The target was a RES family NAD+ phosphorylase from Acetobacteraceae, or possibly one domain of it: MDQVTGWQICREGQVELSGAKAQDGQRWNSPGRALVYLSEHPALAVLEARVHLDMPYAEVTHNHVLVRVALPADVEVVAAMPEDPRAIGDGWIAGGRSAVLSVPSMVLQQGRNLLLNPAHPRAQEVRIVAITPFRFDARLWGGCP

The starting design was a 64-residue minibinder: SEEYAEMAREFQRDADILQSLKENKEGPFTERQLTGFVSWFRDAAETYRRAAEGDEQALVDFFG

Structure prediction before any mutation:
Amino acid sequence: MDQVTGWQICREGQVELSGAKAQDGQRWNSPGRALVYLSEHPALAVLEARVHLDMPYAEVTHNHVLVRVALPADVEVVAAMPEDPRAIGDGWIAGGRSAVLSVPSMVLQQGRNLLLNPAHPRAQEVRIVAITPFRFDARLWGGCP
Amino acid sequence: SEEYAEMAREFQRDADILQSLKENKEGPFTERQLTGFVSWFRDAAETYRRAAEGDEQALVDFFG
Repeated sequence: MDQVTGWQICREGQVELSGAKAQDGQRWNSPGRALVYLSEHPALAVLEARVHLDMPYAEVTHNHVLVRVALPADVEVVAAMPEDPRAIGDGWIAGGRSAVLSVPSMVLQQGRNLLLNPAHPRAQEVRIVAITPFRFDARLWGGCP
Repeated sequence: SEEYAEMAREFQRDADILQSLKENKEGPFTERQLTGFVSWFRDAAETYRRAAEGDEQALVDFFG
């Protein structure tokens, strides 16, 4: 059976597939809707995590992990960034159309993020394949190490 | 392993894209940010190439 791989950088204590981290609302989901945000490859996951850290490198707590997730090959594709990504994500969640939504990344021109709907019946097939330590490097802030 | 080699190719692909953005002065990142990104992604790609050749300790040293 074909599967796709999703990747996420997060804090060690915050690894979860319930979608709780996104319940305050993000680009593709309104507040109160659970959604898991992953990237199609680890390089994009690193950049996505970097742009969400609004602090100097000296203040970064080095307790992150790289999470590899096996997802069902039940993927709907949003080809181009829509005017209202939140409305699109909400409709996809509510409609239960697919387990995974492949969406454009605003961070890297050719990259795609993979959104997992944890309420979809096929979400039960999802597995964390690996969790490995990850340390942000000062070069990701443009400074000397 | 083939899995590590694929990771190396993905990190290298992103490094190449970021280098192109830097050379063309395109995208949302500053030149300083792009310089750091390219440098790190190239090293990450090399680390995975070493892992693909059997040196898995390289990944631990680099990421952990």

The site was a largely hydrophobic target surface formed by Pro42, Ala43, Val46, Leu47, Leu108 and Leu140, bordered by Arg68 and a stretch from Phe134 to Arg139. The binder covered it with its first two helices, while its third lay against target Phe134 and Arg135. All structures and effects on binding here were computed, and none was measured. Each mutant was built on the baseline, the best design up to that point. Mutated residues always belong to the binder, and the partners they touch to the target.

The first mutant was Ser39Glu/Gly64Tyr. Ser39 had hydrogen-bonded to Arg139, and Gly64 had grazed Pro133 and Arg135. Predicted target engagement was reduced. Glu39 hardly reached Arg139 and Tyr64 only brushed Arg135, so hydrogen bonding was apparently given up for nothing.

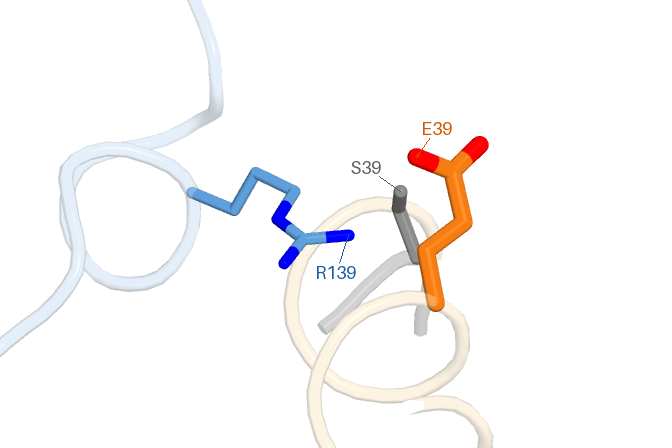
Ser39Glu beside target Arg139, with the old side chain in gray, the new one in orange and target residues in blue. Here and below, any dashes link polar atoms that lie close in one sampled model; the discussion ignores those that don't recur across predictions.

Asp14Met/Ile17Ala/Leu18Arg altered helix 1, where Asp14 had touched Ala43, Ile17 had met Leu108 and Gln110, and Leu18 had covered Leu47 and Leu108. The change was predicted to hurt binding. Met14 added Leu108, but Ala17 and Arg18 held no stable contact, probably leaving the target's leucines less well covered.

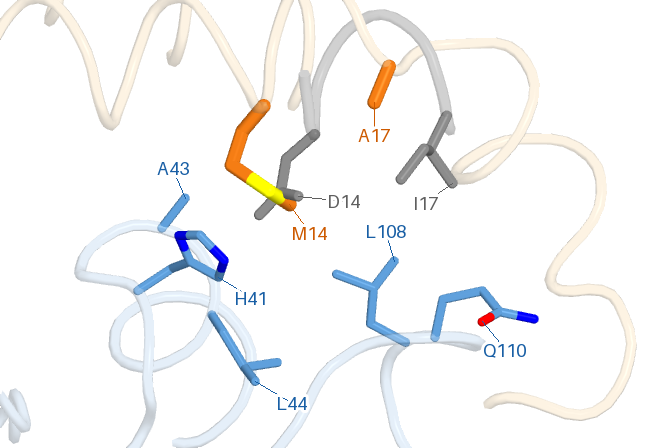
Asp14Met and Ile17Ala near target Ala43, Leu108 and Gln110.

In Glu10Arg/Asp14Val/Gly36Arg, Glu10 had rested on His41 and Pro42, Asp14 on Ala43, and Gly36 had scarcely touched Arg139. Modelled recognition deteriorated sharply. Arg10 kept the old partners, Val14 added Leu108, and Arg36 lay on Arg139 and Gly142 while hydrogen-bonding to the Ala138 backbone. These added contacts did not explain the drop.

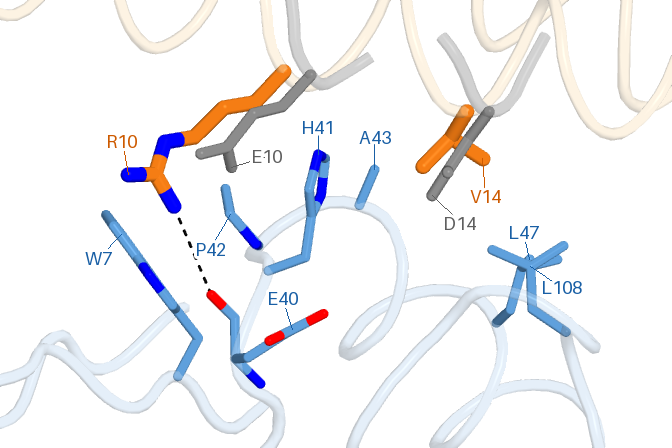
Asp14Val and Glu10Arg with target His41, Pro42, Ala43 and Leu108.

Gly36Trp/Trp40Met/Gly64Trp replaced both peripheral glycines and Trp40, which had spanned Val46, Phe134, Asp137, Arg139 and Leu140 from helix 2. It was predicted to be a far poorer binder than the baseline. The complex could not be placed reliably, so the cause remained open.

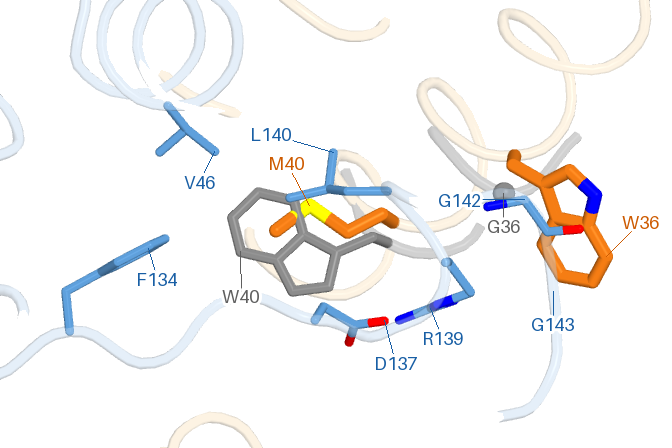
Trp40Met and Gly36Trp near target Phe134, Arg139 and Leu140.

Glu10Trp/Gly36Arg/Trp40Val changed the glutamate on His41 and Pro42, the glycine near Arg139, and the same broadly packed tryptophan. Modelled affinity was much higher than before, and this became the baseline. Trp10 extended to Thr5 and Trp7, Val40 sat on Asp137, Arg139 and Leu140, and Arg36 packed against Arg139 and Gly142 with a hydrogen bond to the Trp141 backbone. Binder Thr30 and Gln33 also reached the target's C-terminal tail, although binder Glu3 lost its salt bridge to Arg68. Since Arg36 had already appeared in a much poorer mutant, its value probably depended on context, perhaps on a smaller residue at 40 letting helix 2 settle differently.

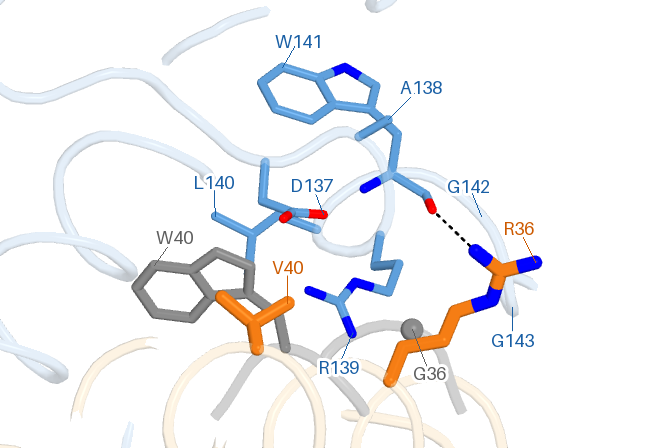
Trp40Val and Gly36Arg along target Asp137 to Gly143.

Trp10Asp/Phe41Tyr took that tryptophan off Thr5, Trp7, His41 and Pro42, and added a hydroxyl to a ring packed against Ala43, Val46, Leu47 and Leu140. Predicted affinity fell steeply. No dependable binding mode emerged, plausibly because both mutations put polar groups where rings had covered nonpolar surface.

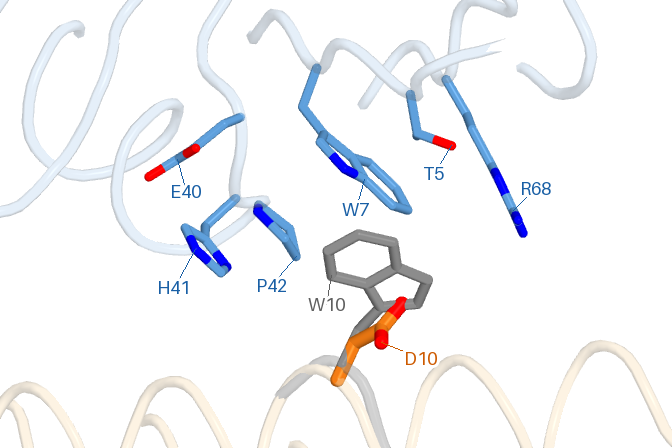
Trp10Asp, overlaid on the earlier design's pose, near target Trp7, His41 and Pro42.

Trp10Phe/Leu18Phe/Phe29Pro changed the same tryptophan, a leucine on Leu108, and a loop phenylalanine on Val51 and Val107. Computed engagement was greatly reduced. Phe10 kept Trp7 and Pro42, and Phe18 added Ala43 and Leu47, but Pro29 only skimmed Val107 and binder Thr30 and Arg32 released the target's tail. The proline may have reshaped the loop as well as removing its hydrophobic anchor.

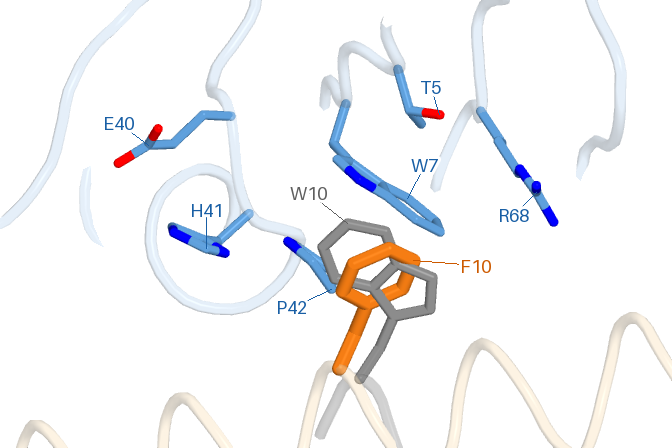
Trp10Phe beside target Trp7 and Pro42.

In Asp43Asn/Phe63Trp, Asp43 had formed a salt bridge with Arg139, while Phe63 had leaned on Phe134 and paired its backbone with that of Arg135. The change was predicted to hurt binding badly. With no reliable pose, either the lost charge or the larger ring could have been responsible.

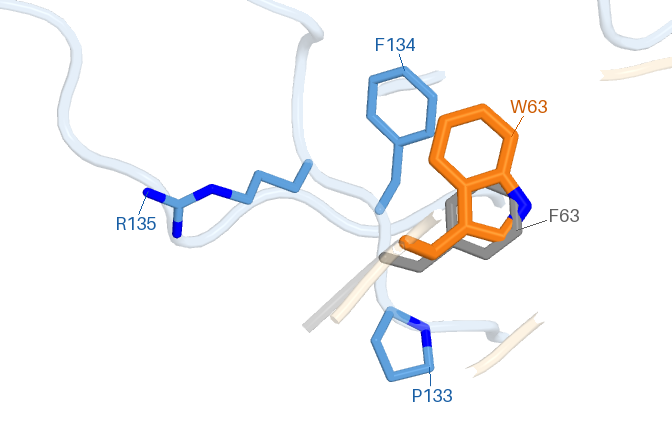
Phe63Trp beside target Pro133, Phe134 and Arg135.

For Ile17Pro/Pro28Val/Phe62Leu, Ile17 had grazed His41, Pro28 had touched Val107, and Phe62 had made a backbone hydrogen bond to Arg135. Recognition deteriorated severely in the model. Val28 retained Val107, but Pro17 had no lasting partner, Leu62 hardly met Arg135, and contacts with the target's tail were lost. A proline within helix 1 may well have distorted it.

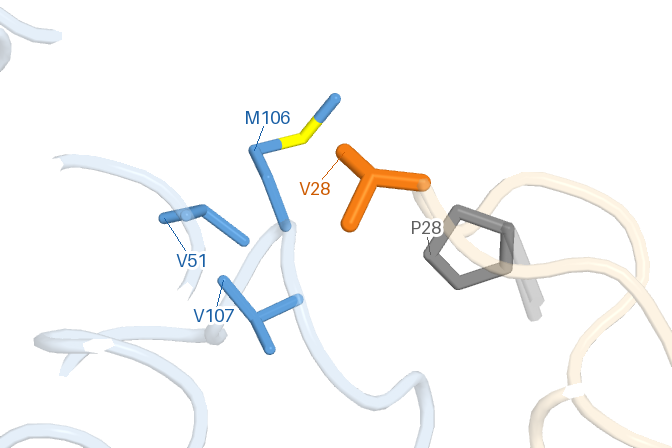
Pro28Val near target Val51, Met106 and Val107.

Trp10Tyr/Arg32Gln exchanged the ring on Thr5, Trp7, His41 and Pro42, along with an arginine lying on Gly143. Predicted binding was essentially unchanged, and the baseline was kept. Tyr10 held only Trp7 and Pro42, and Gln32 had no consistent partner. This suggested that a smaller aromatic could serve at 10 and that Arg32 contributed little.

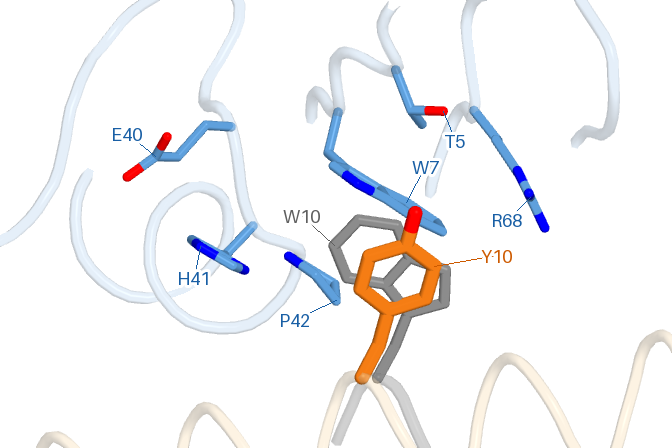
Trp10Tyr with target Trp7, His41 and Pro42.

Glu6Arg/Phe41Arg replaced a glutamate salt-bridged to Arg68 and the ring in the central hydrophobic patch. The model put affinity far lower than before. It found no convincing pose, consistent with repulsion from Arg68, the cost of burying a charge against Val46 and Leu47, or both.

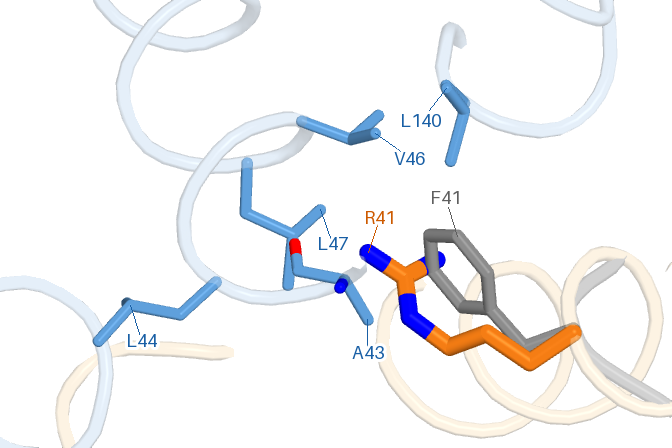
Phe41Arg, overlaid on the earlier design's pose, facing target Ala43, Val46, Leu47 and Leu140.

Trp10Leu/Thr30Tyr/Phe62Trp altered the ring over Trp7 and Pro42, a threonine bonded to the Gly143 backbone, and the residue bonded to Arg135. Predicted affinity fell. Leu10 still met Trp7 and Pro42, and Tyr30 lay on Cys144 and Pro145, but Trp62 made only glancing contacts. Backbone hydrogen bonds from binder residues 61 to 63 to Arg135 disappeared, a likely part of the cost.

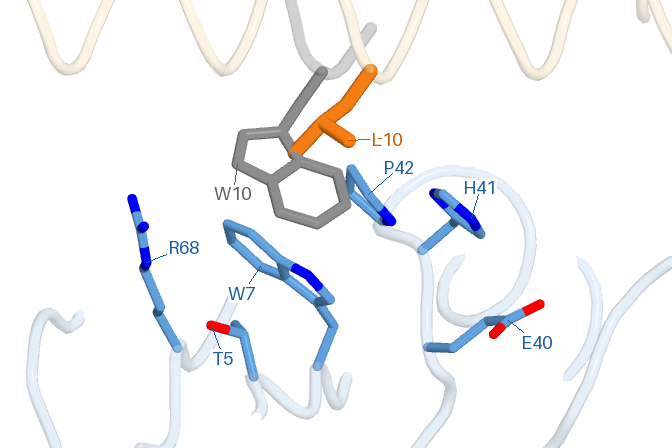
Trp10Leu beside target Trp7 and Pro42.

In Gln33Glu/Arg36Trp, Gln33 had touched Gly143 and Cys144, and Arg36 had bonded to the Trp141 backbone. Modelled engagement was sharply reduced. Trp36 still lay on Arg139 and Gly142 but lacked that bond, while Glu33 and binder Thr30 and Arg32 let go of the tail. Arginine's flexible hydrogen-bond donor probably suited this exposed backbone better than a rigid ring.

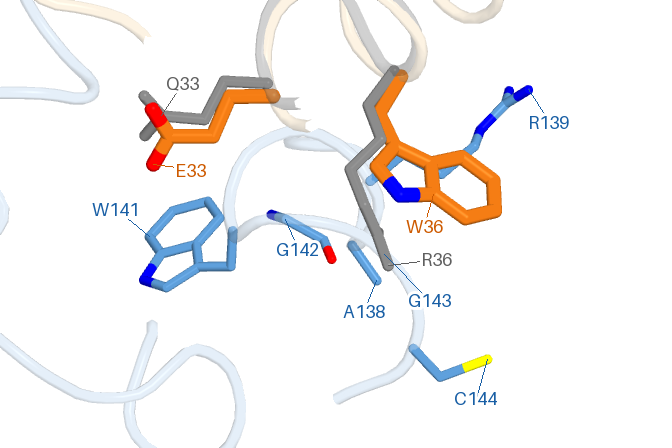
Arg36Trp and Gln33Glu along target Arg139 to Cys144.

Glu6Met/Asp43Asn neutralized the acids paired with Arg68 and Arg139, respectively. The change was predicted to hurt binding greatly. As with the earlier Asn43 mutant, no trustworthy pose remained, which cast suspicion on losing the Arg139 salt bridge.

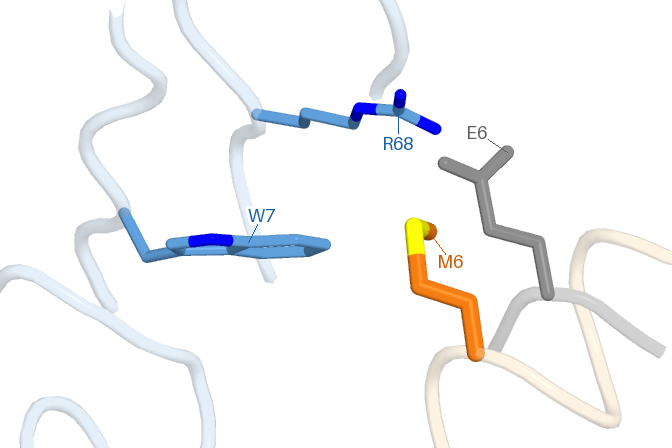
Glu6Met near target Trp7 and Arg68.

Glu6Met/Phe11Tyr/Phe62Met again removed the acid facing Arg68, and changed Phe11 on Pro42 and Phe62 at Arg135. Predicted recognition deteriorated. Met6 packed against Arg68, binder Glu3 took over the salt bridge, Tyr11 added Ala43, and Met62 kept the backbone bond. The contacts offered no clear cause, but the surviving pose pointed further to Asn43 in the preceding mutant.

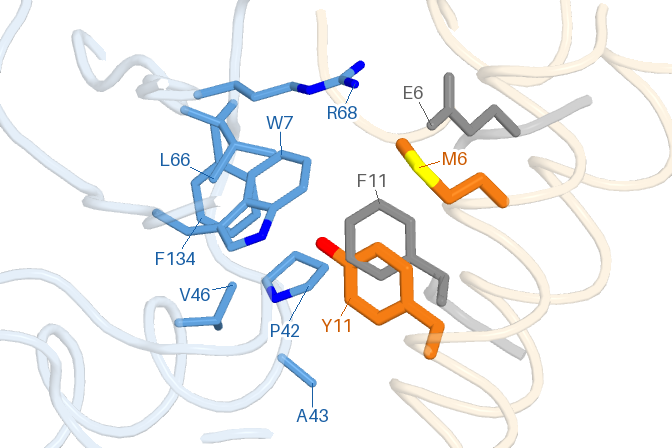
Phe11Tyr and Glu6Met with target Pro42, Ala43 and Arg68.

In Asp14Leu/Phe62Arg, Asp14 had packed on His41, Pro42 and Ala43, hydrogen-bonding to His41 and the Ala43 backbone, and Phe62 had bonded to Arg135. This was predicted to be a better binder and became the baseline. Leu14 covered Ala43, Leu47 and Leu108, while Arg62 kept the backbone bond and gained a salt bridge to Asp137, despite nearby Arg139. Binder Phe11 added Ala43 and Val46, although binder Trp10 left Thr5 and Trp7. Either mutation could have helped, but Met14 and Val14 had appeared in poorer mutants, so hydrophobicity at 14 was no guarantee.

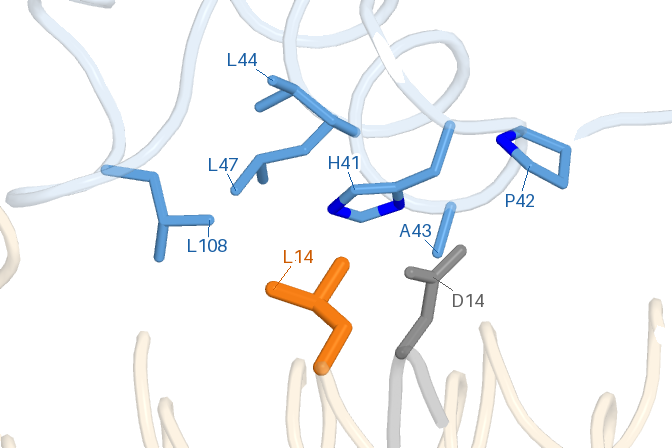
Asp14Leu among target Ala43, Leu47 and Leu108.

Phe11His/Val40Phe/Phe63Leu changed Phe11 on Pro42, Ala43 and Val46, Val40 on Asp137, Arg139 and Leu140, and Phe63 on Phe134. Computed affinity was far lower than before. No pose was well defined, and disturbing several packing sites together prevented assigning the loss to one.

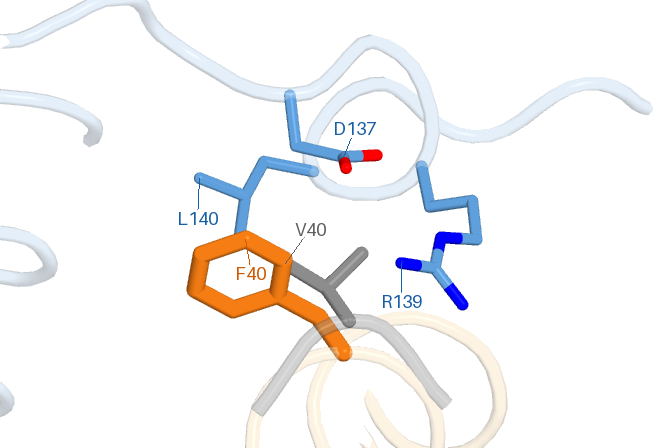
Val40Phe against target Asp137, Arg139 and Leu140.

Met7Tyr/Phe11Met/Val40Asn replaced the methionine on Trp7 and Pro42, together with the same phenylalanine and valine. Predicted affinity fell heavily. The binder again lacked a reliable placement, perhaps because helix 1 fitted less well around Pro42 or a polar amide now faced Leu140.

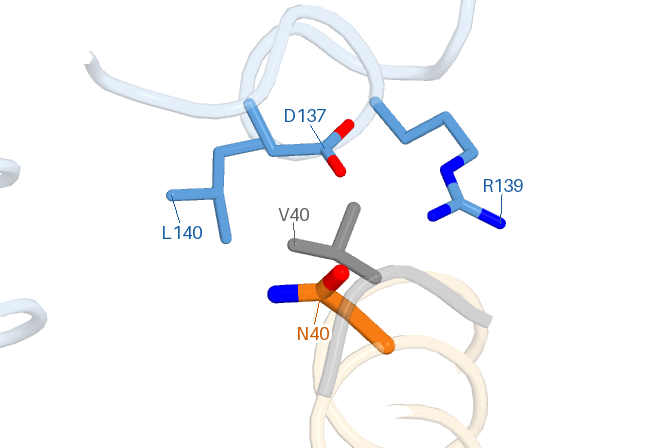
Val40Asn against target Asp137, Arg139 and Leu140.

The best design overall carried Glu10Trp/Asp14Leu/Gly36Arg/Trp40Val/Phe62Arg, and was predicted to bind far better than the start, with a confidently modelled interface: SEEYAEMARWFQRLADILQSLKENKEGPFTERQLTRFVSVFRDAAETYRRAAEGDEQALVDRFG

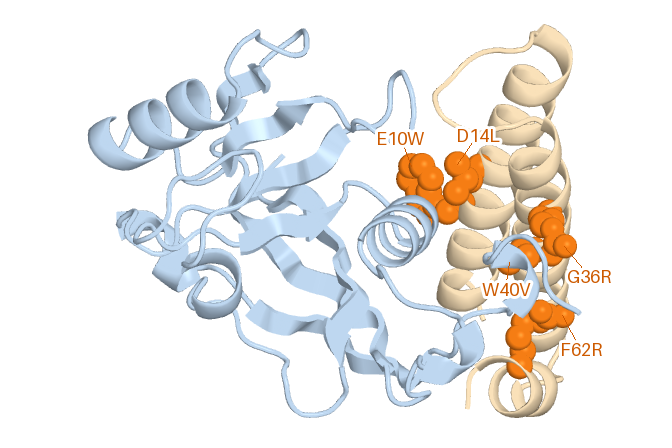
The final complex, with the target pale blue, the binder pale orange and side chains that differ from the start as orange spheres.

The predictions favored a hydrophobic center with polar anchors around it, although no mutation was tested alone. Binder Met7, Phe11, Leu14, Phe29, Phe37 and Phe41 covered the target surface from Trp7 and Pro42 to Leu47, Val107 and Leu140. Position 10 suited tryptophan or tyrosine over target Pro42, and position 40 did best with compact valine paired with Arg36, which bonded to the target's Trp141 backbone. At the rim, the preferred binder had acids at 6 and especially 43 facing target Arg68 and Arg139, Arg62 facing target Asp137, and residues 61 to 63 bonded to target Arg135, with Phe63 on target Phe134. The predictions argued against polar or charged groups at binder 41, neutralizing Asp43, prolines at 17 or 29, and tryptophan at 36, 62 or 63.